Biochemist: The target is a cupin domain-containing protein from Alphaproteobacteria, and the binder is an antibody Fv with a heavy chain (HC) and a light chain (LC), each numbered sequentially.
Target sequence: MPSIRTLRLLSIALDVPISYFFETSDPADVQRYIVRKNSRRLLRLTASGVVKEALTPEGKGQLELYELTLNPGASSGTDFLQHTGEKAGYILSGRLRLWLDNQAHLLEAGDSFRFPSIVPHMFDNPTQQPSRVIWVTTLRQTDSPAG
Starting Fv, HC and LC: VH: DVQLQESGPSLVKPSQTLSLTCSVTGDSITRGLLSWIRKFPGNRLEYMGYVTSSGNPDYNPSLKSRISITRDTSKNQYYLDLNSVTTEDTATYYCANGELEYWGQGTLVTVSA VL: DIVLTQSPATLSVTPGNSVSLSCRASQSVRFFVHWYQQKSHESPRLLIKAAKTLNSGIPSRFSGSGSGTDFTLSINSVETEDFGMYFCQQDKRLLATFGGGTKLEIK

The two are predicted to dock like this:
């Protein structure tokens, strides 16, 4: 069994947090409800520059939370999104340009939003700084990818 | 409807600070920012920068050491200060909303000794 | 950063004819290109937003097309009131840039 020192060296070499090596250390019932910061699933790393991390456990639920990190110029994609449910969010840091019904809205750290997902929407980071956003989705869509 | 109007001096001497005001009437600036743009002789447009409704500016890198964009939300006014002007700063100056849909009438500023 | 190149620099046209103005971006700006008309002694007037959406109050003889790096403004049956400068503008980034403009003048 490797020592903590050995795991730290591997963490540095592989560029992963040390928690990567401690999968499922929590009891099973905690894993049903809780996601630890260092145990988040990385759901998407795209050429568009959006990093999407799940903040809610896997499985069926009516709410899904994500932390999005948008590098400069990153976007939800080339097409407007449209599907069932609602989306809401909160800007942790940086800025987000949110397009709703063909109108752009610049959001800054501390700003929040909520809209029906059937409203055509997309988002991007049109600035030179990274953006971090809490993104909330209800009801899993089956027709189009969510940003 | 939103209306924007620039005001300030039409003549500024080299090395001085050019100071302009944009007065906004009607609805507040939608989508959270106000922009300054200038048009040089010869019809070249240059985006100078913006300030958000929360007071956070960003500037064209070519100007960032000389430019300041600020606002007074109680007066619904926005300000451009451009320091250390030269004759190359002679231009018509415009304020506009973030989408660049609503523009002021423009004010010609000449920098001359 | 993102450079917009407009061509031609000057376009002479007889009223009634149709024209197309070109705007090319140095990198993809997707659909974040907008078109403006500026007549002498006037402020710029937004014609087309998001590459192809006609702005409110703009005559239907104006239209836009393109995506990515190549964009076109078309004017069907040019009227005498259409002469002036035309600019493209991108806002893929908030610090926008403008093209160098096309002067539309009477032939």
């Amino acid at each position: 069994m490797p020592s903590i020192r050995t795991l730290r060296l591997l963490s540095i070499a592989l560029d992963v947090p040390i928690s990567y090596f401690f999968e499922t250390s929590d009891p099973a019932d905690v894993q049903r409800y809780i996601v630890r910061k260092n145990s988040r699933r990385l759901l998407r790393l795209t050429a568009s520059g959006v990093v999407k991390e799940a903040l809610t456990p896997e499985g069926k639920g009516q709410l899904e939370l994500y932390e999005l990190t948008l590098n400069p110029g990153a976007s939800s994609g080339t097409d407007f999104l449209q599907h069932t449910g609602e989306k809401a969010g909160y800007i942790l840091s940086g800025r987000l340009r949110l397009w709703l019904d063909n109108q752009a809205h610049l959001l800054e750290a501390g700003d929040s939003f909520r809209f029906p997902s059937i409203v055509p929407h997309m988002f991007d980071n049109p600035t030179q700084q990274p953006s971090r956003v809490i993104w909330v989705t209800t009801l899993r869509q089956t027709d189009s990818p969510a940003g | 409807d939103v209306q924007l109007q620039e005001s300030g001096p039409s003549l500024v001497k080299p090395s001085q600070t050019l100071s302009l005001t944009c007065s906004v009437t009607g609805d507040s600036i939608t989508r959270g920012l106000l922009s300054w743009i200038r048009k040089f002789p010869g019809n070249r447009l240059e985006y100078m920068g913006y300030v958000t409704s929360s007071g956070n500016p960003d500037y064209n890198p070519s100007l960032k050491s000389r430019i300041s964009i600020t606002r007074d939300t109680s007066k619904n006014q926005y300000y451009l200060d451009l320091n250390s002007v030269t004759t190359e700063d002679t231009a018509t100056y415009y304020c506009a909303n973030g989408e660049l849909e609503y523009w002021g009438q423009g004010t010609l500023v000449t920098v001359s000794a | 950063d993102i450079v917009l190149t407009q061509s031609p620099a000057t376009l002479s046209v007889t009223p009634g004819n149709s024209v197309s103005l070109s705007c090319r971006a140095s990198q993809s700006v997707r659909f974040f290109v907008h078109w403006y008309q500026q007549k002498s002694h006037e402020s710029p007037r937004l014609l087309i937003k998001a590459a192809k959406t006609l702005n409110s109050g703009i005559p239907s003889r104006f239209s836009g097309s393109g995506s990515g790096t190549d964009f076109t403004l078309s004017i069907n049956s040019v009227e005498t009131e259409d002469f002036g400068m035309y600019f493209c503008q991108q806002d893929k980034r908030l610090l926008a840039t403008f093209g160098g403009g096309t002067k539309l003048e009477i032939k």
All structures here are computed, and the effect of each sequence change is inferred from how a structure prediction model scores the interface; nothing is measured, so real binding is unknown. The first design has Y to R at HC position 50, in CDR-H2. What does Y50 do, and what follows from the replacement?

Structural biologist: HC Y50 hydrogen-bonds to target R95. With R there, predicted binding is greatly reduced, and the model finds no reliable placement for the new side chain. The likely problem is charge: R50 would bring a second positive group towards R95.

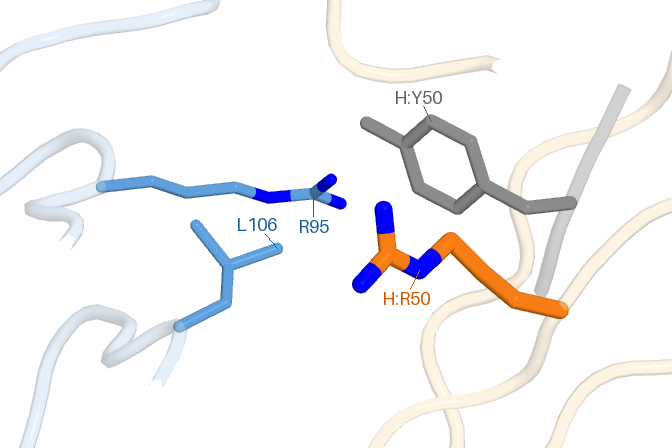
Close-up of Y to R at HC position 50, with the old side chain gray, the new one orange, and target residues R95 and L106 blue. The close-ups each come from a single predicted structure, whose polar contacts are dashed; the text follows the consensus of the predictions, so the two can differ.

Biochemist: The parent sequence stays as it was, then. The next design puts V at the same position, Y to V at position 50.

Structural biologist: The contact at stake is again the hydrogen bond to target R95. This design is also predicted to bind far worse, with V50 left without a trustworthy position. V is uncharged, so repulsion can't be the reason here; more likely, its side chain has no polar group to bond with R95.

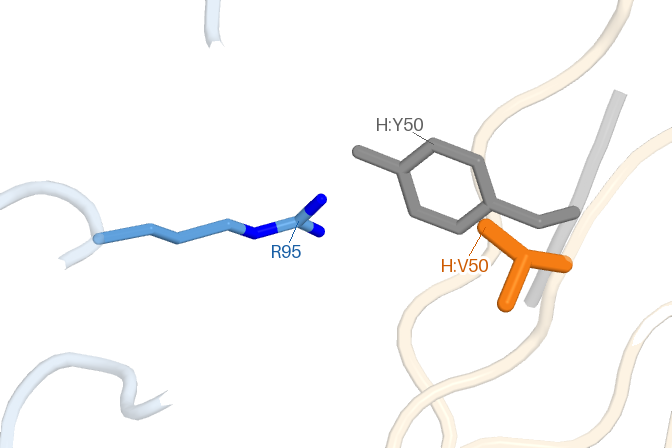
Close-up of Y to V at HC position 50, with target residue R95.

Biochemist: With the parent sequence still unchanged, consider S to F at HC position 54, also in CDR-H2.

Structural biologist: S54 hydrogen-bonds to target E108. The calculation strongly disfavors F, and its pose is uncertain. F is bulky and nonpolar, so it probably cannot replace a hydrogen bond to an acidic residue.

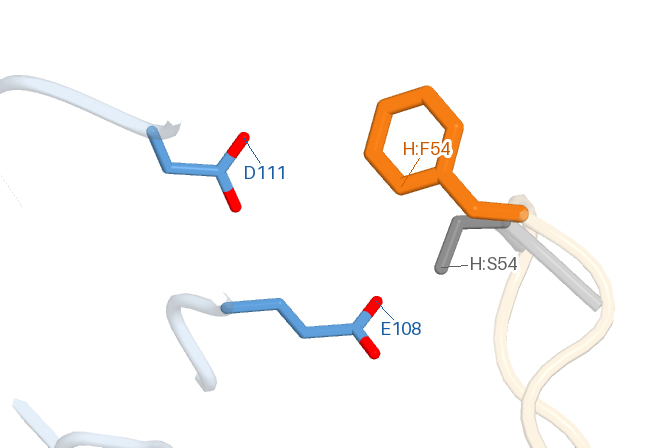
Close-up of S to F at HC position 54, the variant laid onto the earlier design's pose, with target residues E108 and D111.

Biochemist: The parent sequence is kept. Next come two replacements together: P to Y at HC position 57, in CDR-H2, and R to P at LC position 30, in CDR-L1.

Structural biologist: HC P57 only grazes target R95, while the side chain of LC R30 hydrogen-bonds to the backbone of target G77. The pair scores far below the parent sequence, and neither new residue is placed with confidence. P30 has neither the charge nor the hydrogen-bonding side chain of R, which may matter, but the two changes can't be separated.

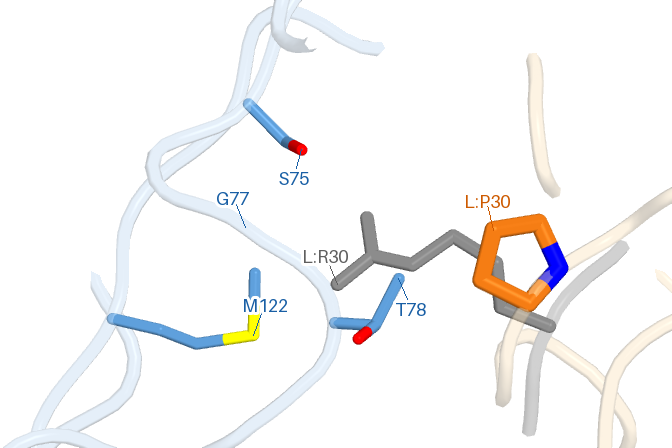
Close-up of R to P at LC position 30, with target residues S75, G77, T78 and M122.

Biochemist: So the parent sequence carries over. What about S to I at HC position 54?

Structural biologist: The S54 hydrogen bond to target E108 is in play once more. Predicted binding drops sharply, and the model can't settle where I54 goes. Like F, I is nonpolar and offers E108 no hydrogen bond, which is the probable reason.

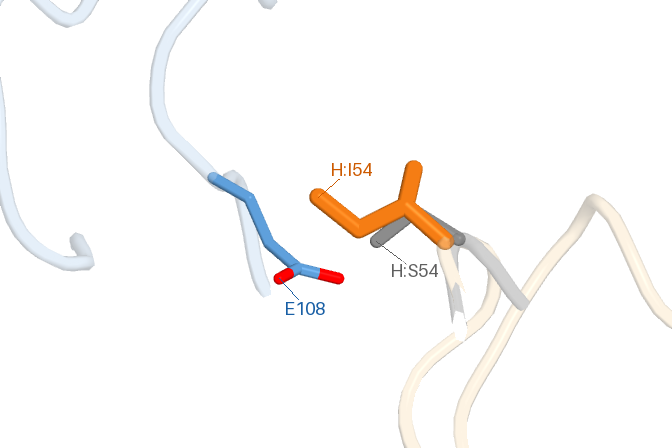
Close-up of S to I at HC position 54, with target residue E108.

Biochemist: The parent sequence remains. The following design pairs R to Q at HC position 31, in CDR-H1, with F to Y at LC position 31, in CDR-L1.

Structural biologist: HC R31 has no lasting contact with the target; LC F31 packs against target F80 and M122. Together the replacements are predicted to bind worse, and both new side chains are poorly defined. Y adds a polar hydroxyl where F met nonpolar neighbors, a possible cause, though the design doesn't show which change is responsible.

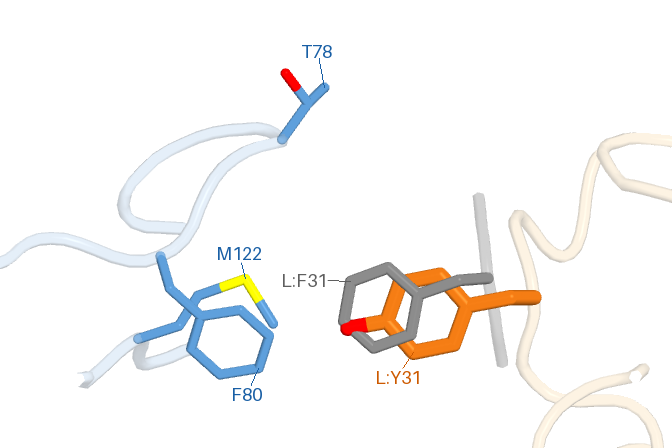
Close-up of F to Y at LC position 31, with target residues T78, F80 and M122.

Biochemist: That pair is dropped. Now F to G at LC position 31 is combined with R to L at LC position 93, in CDR-L3.

Structural biologist: F31 packs on target F80 and M122, and R93 on target P126. Predicted binding is essentially unchanged. G31 loses its contacts, L93 still packs on P126, and the neighboring LC F32 now reaches M122. That new packing may offset part of the loss, but the separate effects stay hidden.

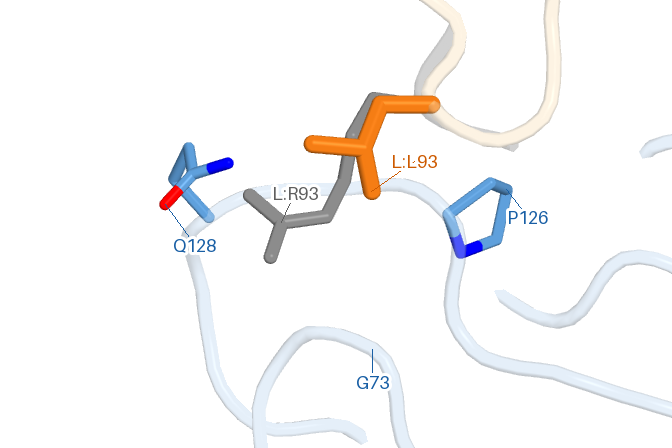
Close-up of R to L at LC position 93, with target residues G73, P126 and Q128.

Biochemist: With no gain, the parent sequence stays. Next is R to N at HC position 31, on its own.

Structural biologist: R31 makes no steady contact with the target, and neither does N31. The score is level with the parent sequence. LC F31 no longer packs on target F80, but that costs nothing noticeable. The likely reading is that this position lies too far out for its charge to matter much.

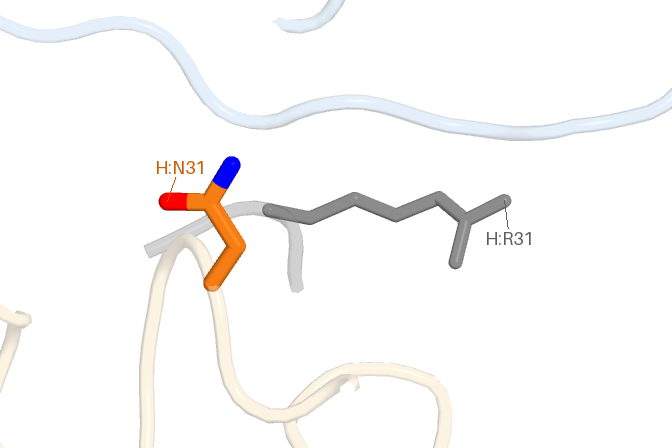
Close-up of R to N at HC position 31, the old binder laid onto the new pose, with no target residue close enough to be drawn.

Biochemist: The parent sequence is again retained. Then D to N at HC position 58, in CDR-H2.

Structural biologist: D58 has no steady contact with the target either. Even so, the calculation disfavors N heavily, and N58 has no dependable pose. The contacts don't explain this. N is close to D in size but lacks its negative charge, so that charge may be useful near target R95.

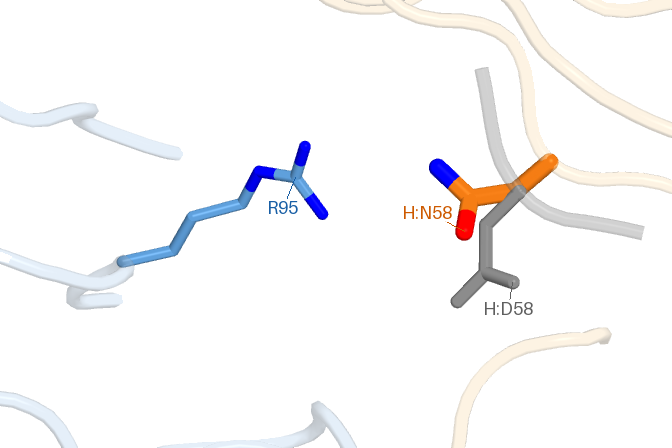
Close-up of D to N at HC position 58, with target residue R95.

Biochemist: D58 stays in the parent sequence. The next replacement is S to Y at HC position 54.

Structural biologist: S54 offers its hydrogen bond to target E108. With Y, predicted binding is about the same. Y54 packs on target E108 and D111 and hydrogen-bonds to D111. Y is as bulky as F but carries a hydroxyl, so polarity probably matters more here than size.

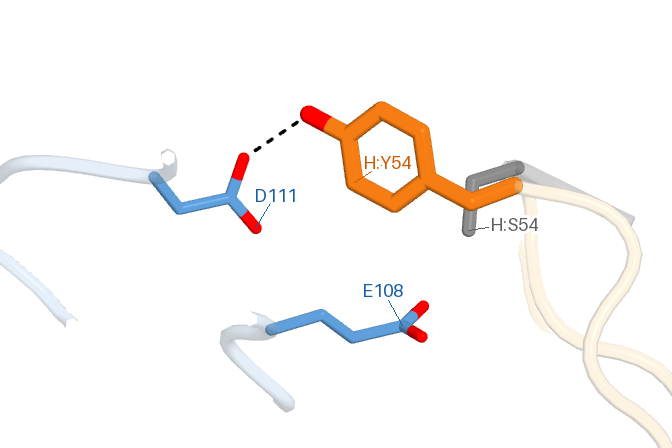
Close-up of S to Y at HC position 54, with target residues E108 and D111.

Biochemist: S54 is kept. Another pair follows: T to S at HC position 52, in CDR-H2, and E to R at HC position 99, in CDR-H3.

Structural biologist: T52 hydrogen-bonds to target E108 and packs on it, while E99 just brushes target A104. The pair is predicted to bind much worse, with no reliable pose for either residue. S keeps a hydroxyl but loses a methyl group, whereas E to R reverses a charge. The second is the more drastic change, but nothing here isolates it.

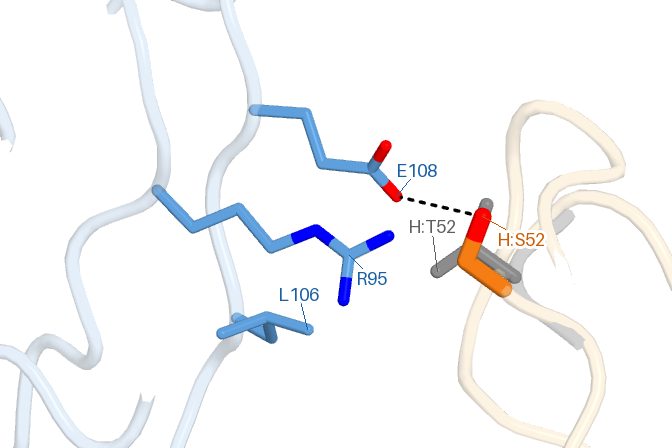
Close-up of T to S at HC position 52, with target residues R95, L106 and E108.

Biochemist: The parent sequence is still the starting one. What happens with S to A at HC position 53, in CDR-H2?

Structural biologist: S53 makes no steady target contact. Predicted binding is improved, so A53 enters the parent sequence. A53 itself only skims target E108, but the backbone of neighboring S54 gains a hydrogen bond to E108, which may contribute.

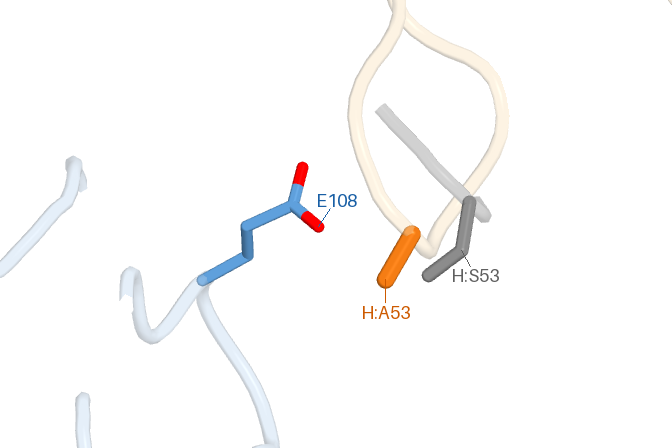
Close-up of S to A at HC position 53, with target residue E108.

Biochemist: On that new parent sequence, the next design has R to F at LC position 93.

Structural biologist: R93 now has only light contact with target P126 and Q128. F is favored by the calculation and becomes part of the parent sequence. F93 packs on target P72, G73, P126, T127 and Q128. The S54 backbone bond to E108 and the packing of LC F31 on F80 are both lost, so the broad aromatic surface of F93 probably outweighs them.

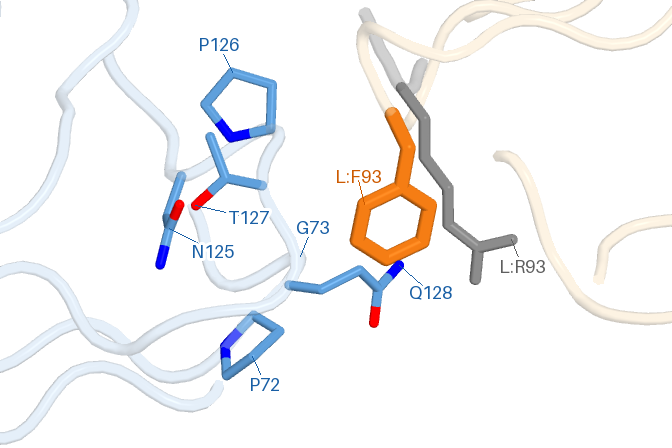
Close-up of R to F at LC position 93, with target residues P72, G73, N125, P126, T127 and Q128.

Biochemist: With A53 and F93 in place, Y to A at HC position 50 is joined by R to K at LC position 30.

Structural biologist: Y50 hydrogen-bonds to target R95; R30 does so to target S75 and the backbone of G77. The pair scores below the parent sequence and is not adopted. A50 has no steady contact, though HC D58 forms a salt bridge with R95. K30 keeps the bond to S75 and gains one to the backbone of G73, and LC F32 packs on target D124. Losing the polar group of Y50 is a plausible cause, but not a proven one.

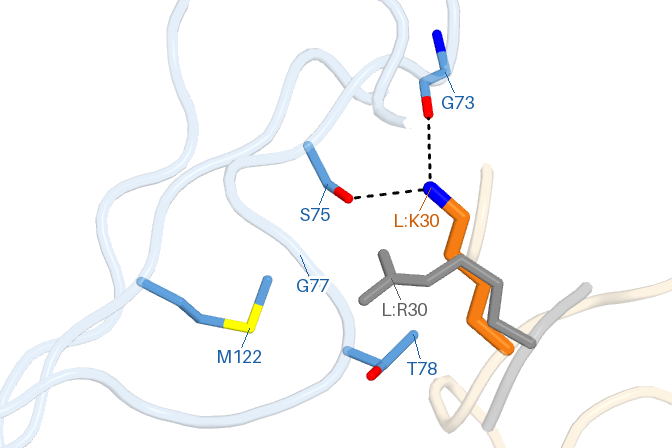
Close-up of R to K at LC position 30, with target residues G73, S75, G77, T78 and M122.

Biochemist: The next pair is N to E at HC position 56, in CDR-H2, and F to L at LC position 32, in CDR-L1.

Structural biologist: N56 hydrogen-bonds to target E108, and F32 packs on target W99. Predicted binding is greatly improved, and both replacements join the parent sequence. E56 barely meets target R95 and E108, while L32 still packs on W99. The S54 backbone bond to E108 returns. LC R30 packs on S75 but gives up its bond to G77 and lies near the like-charged R97. These contacts don't account for so large a gain, nor show which replacement drives it.

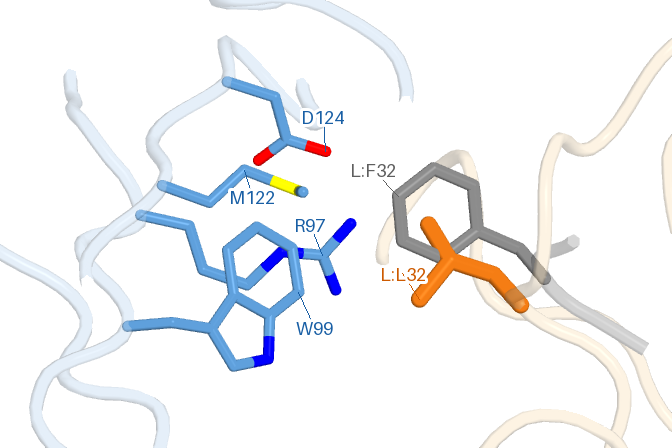
Close-up of F to L at LC position 32, with target residues R97, W99, M122 and D124.

Biochemist: From that parent sequence, consider F to S at LC position 93.

Structural biologist: F93 packs on target P72, G73, P126, T127 and Q128. With S, predicted binding is reduced, and F93 is kept. S93 only lightly touches P126 and Q128, and LC R30 no longer packs on S75. S is probably too small to cover this surface.

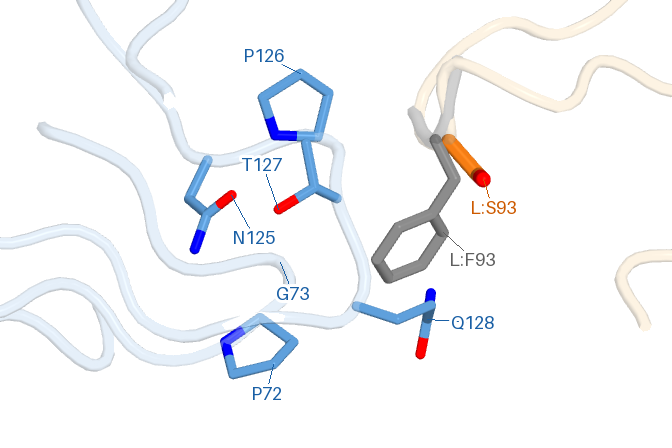
Close-up of F to S at LC position 93, with target residues P72, G73, N125, P126, T127 and Q128.

Biochemist: Which sequence does that leave as the overall best?

Structural biologist: The one with A53 and E56 in HC and L32 and F93 in LC, which is predicted to bind far better than the starting Fv.
Best design, HC and LC: VH: DVQLQESGPSLVKPSQTLSLTCSVTGDSITRGLLSWIRKFPGNRLEYMGYVTASGEPDYNPSLKSRISITRDTSKNQYYLDLNSVTTEDTATYYCANGELEYWGQGTLVTVSA VL: DIVLTQSPATLSVTPGNSVSLSCRASQSVRFLVHWYQQKSHESPRLLIKAAKTLNSGIPSRFSGSGSGTDFTLSINSVETEDFGMYFCQQDKFLLATFGGGTKLEIK

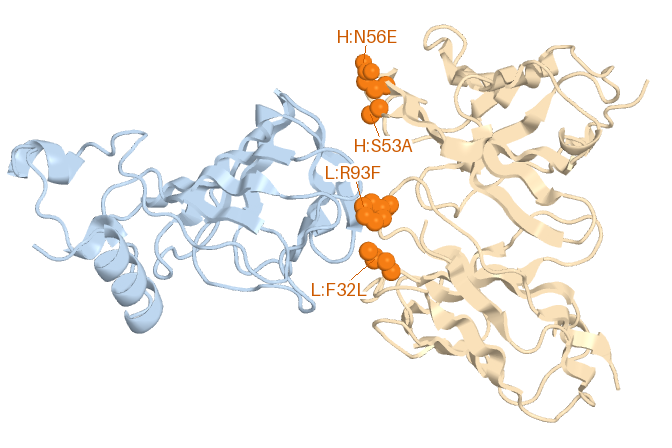
The whole final complex, with the target pale blue, the binder pale orange, and the side chains that differ from the start shown as orange spheres.

Biochemist: What do the predictions say this target wants from a binder?

Structural biologist: They favor three things. First, HC CDR-H2 should present polar side chains to target R95 and E108. Y50 suits R95: R and V there score far lower, and A also does worse, though alongside a change at LC position 30. Position 54 needs a hydroxyl, since S and Y score alike while F and I fail badly. T52 bonds to E108 and is best kept, although S was tried only together with a change at position 99. D58 should keep its negative charge, and A is preferred at position 53.

Second, LC position 93 should carry a large aromatic side chain against the loop surface around target P72 and P126. F is predicted to be better than R or S; L was tried only with another change, without gain.

Third, the middle of the LC site needs a mix. L32 packs on target W99, and R30 forms a salt bridge with target D124 in the final model. The backbones of D91 and K92 hydrogen-bond to target R97, and L94 packs on L106 and P126; none of those three was varied. E56 and L32 are favored as a pair, with their shares unknown.

What to avoid is added positive charge facing R95, nonpolar side chains facing E108, and a small residue at LC position 93. HC position 31 tolerates N and seems to offer little to gain.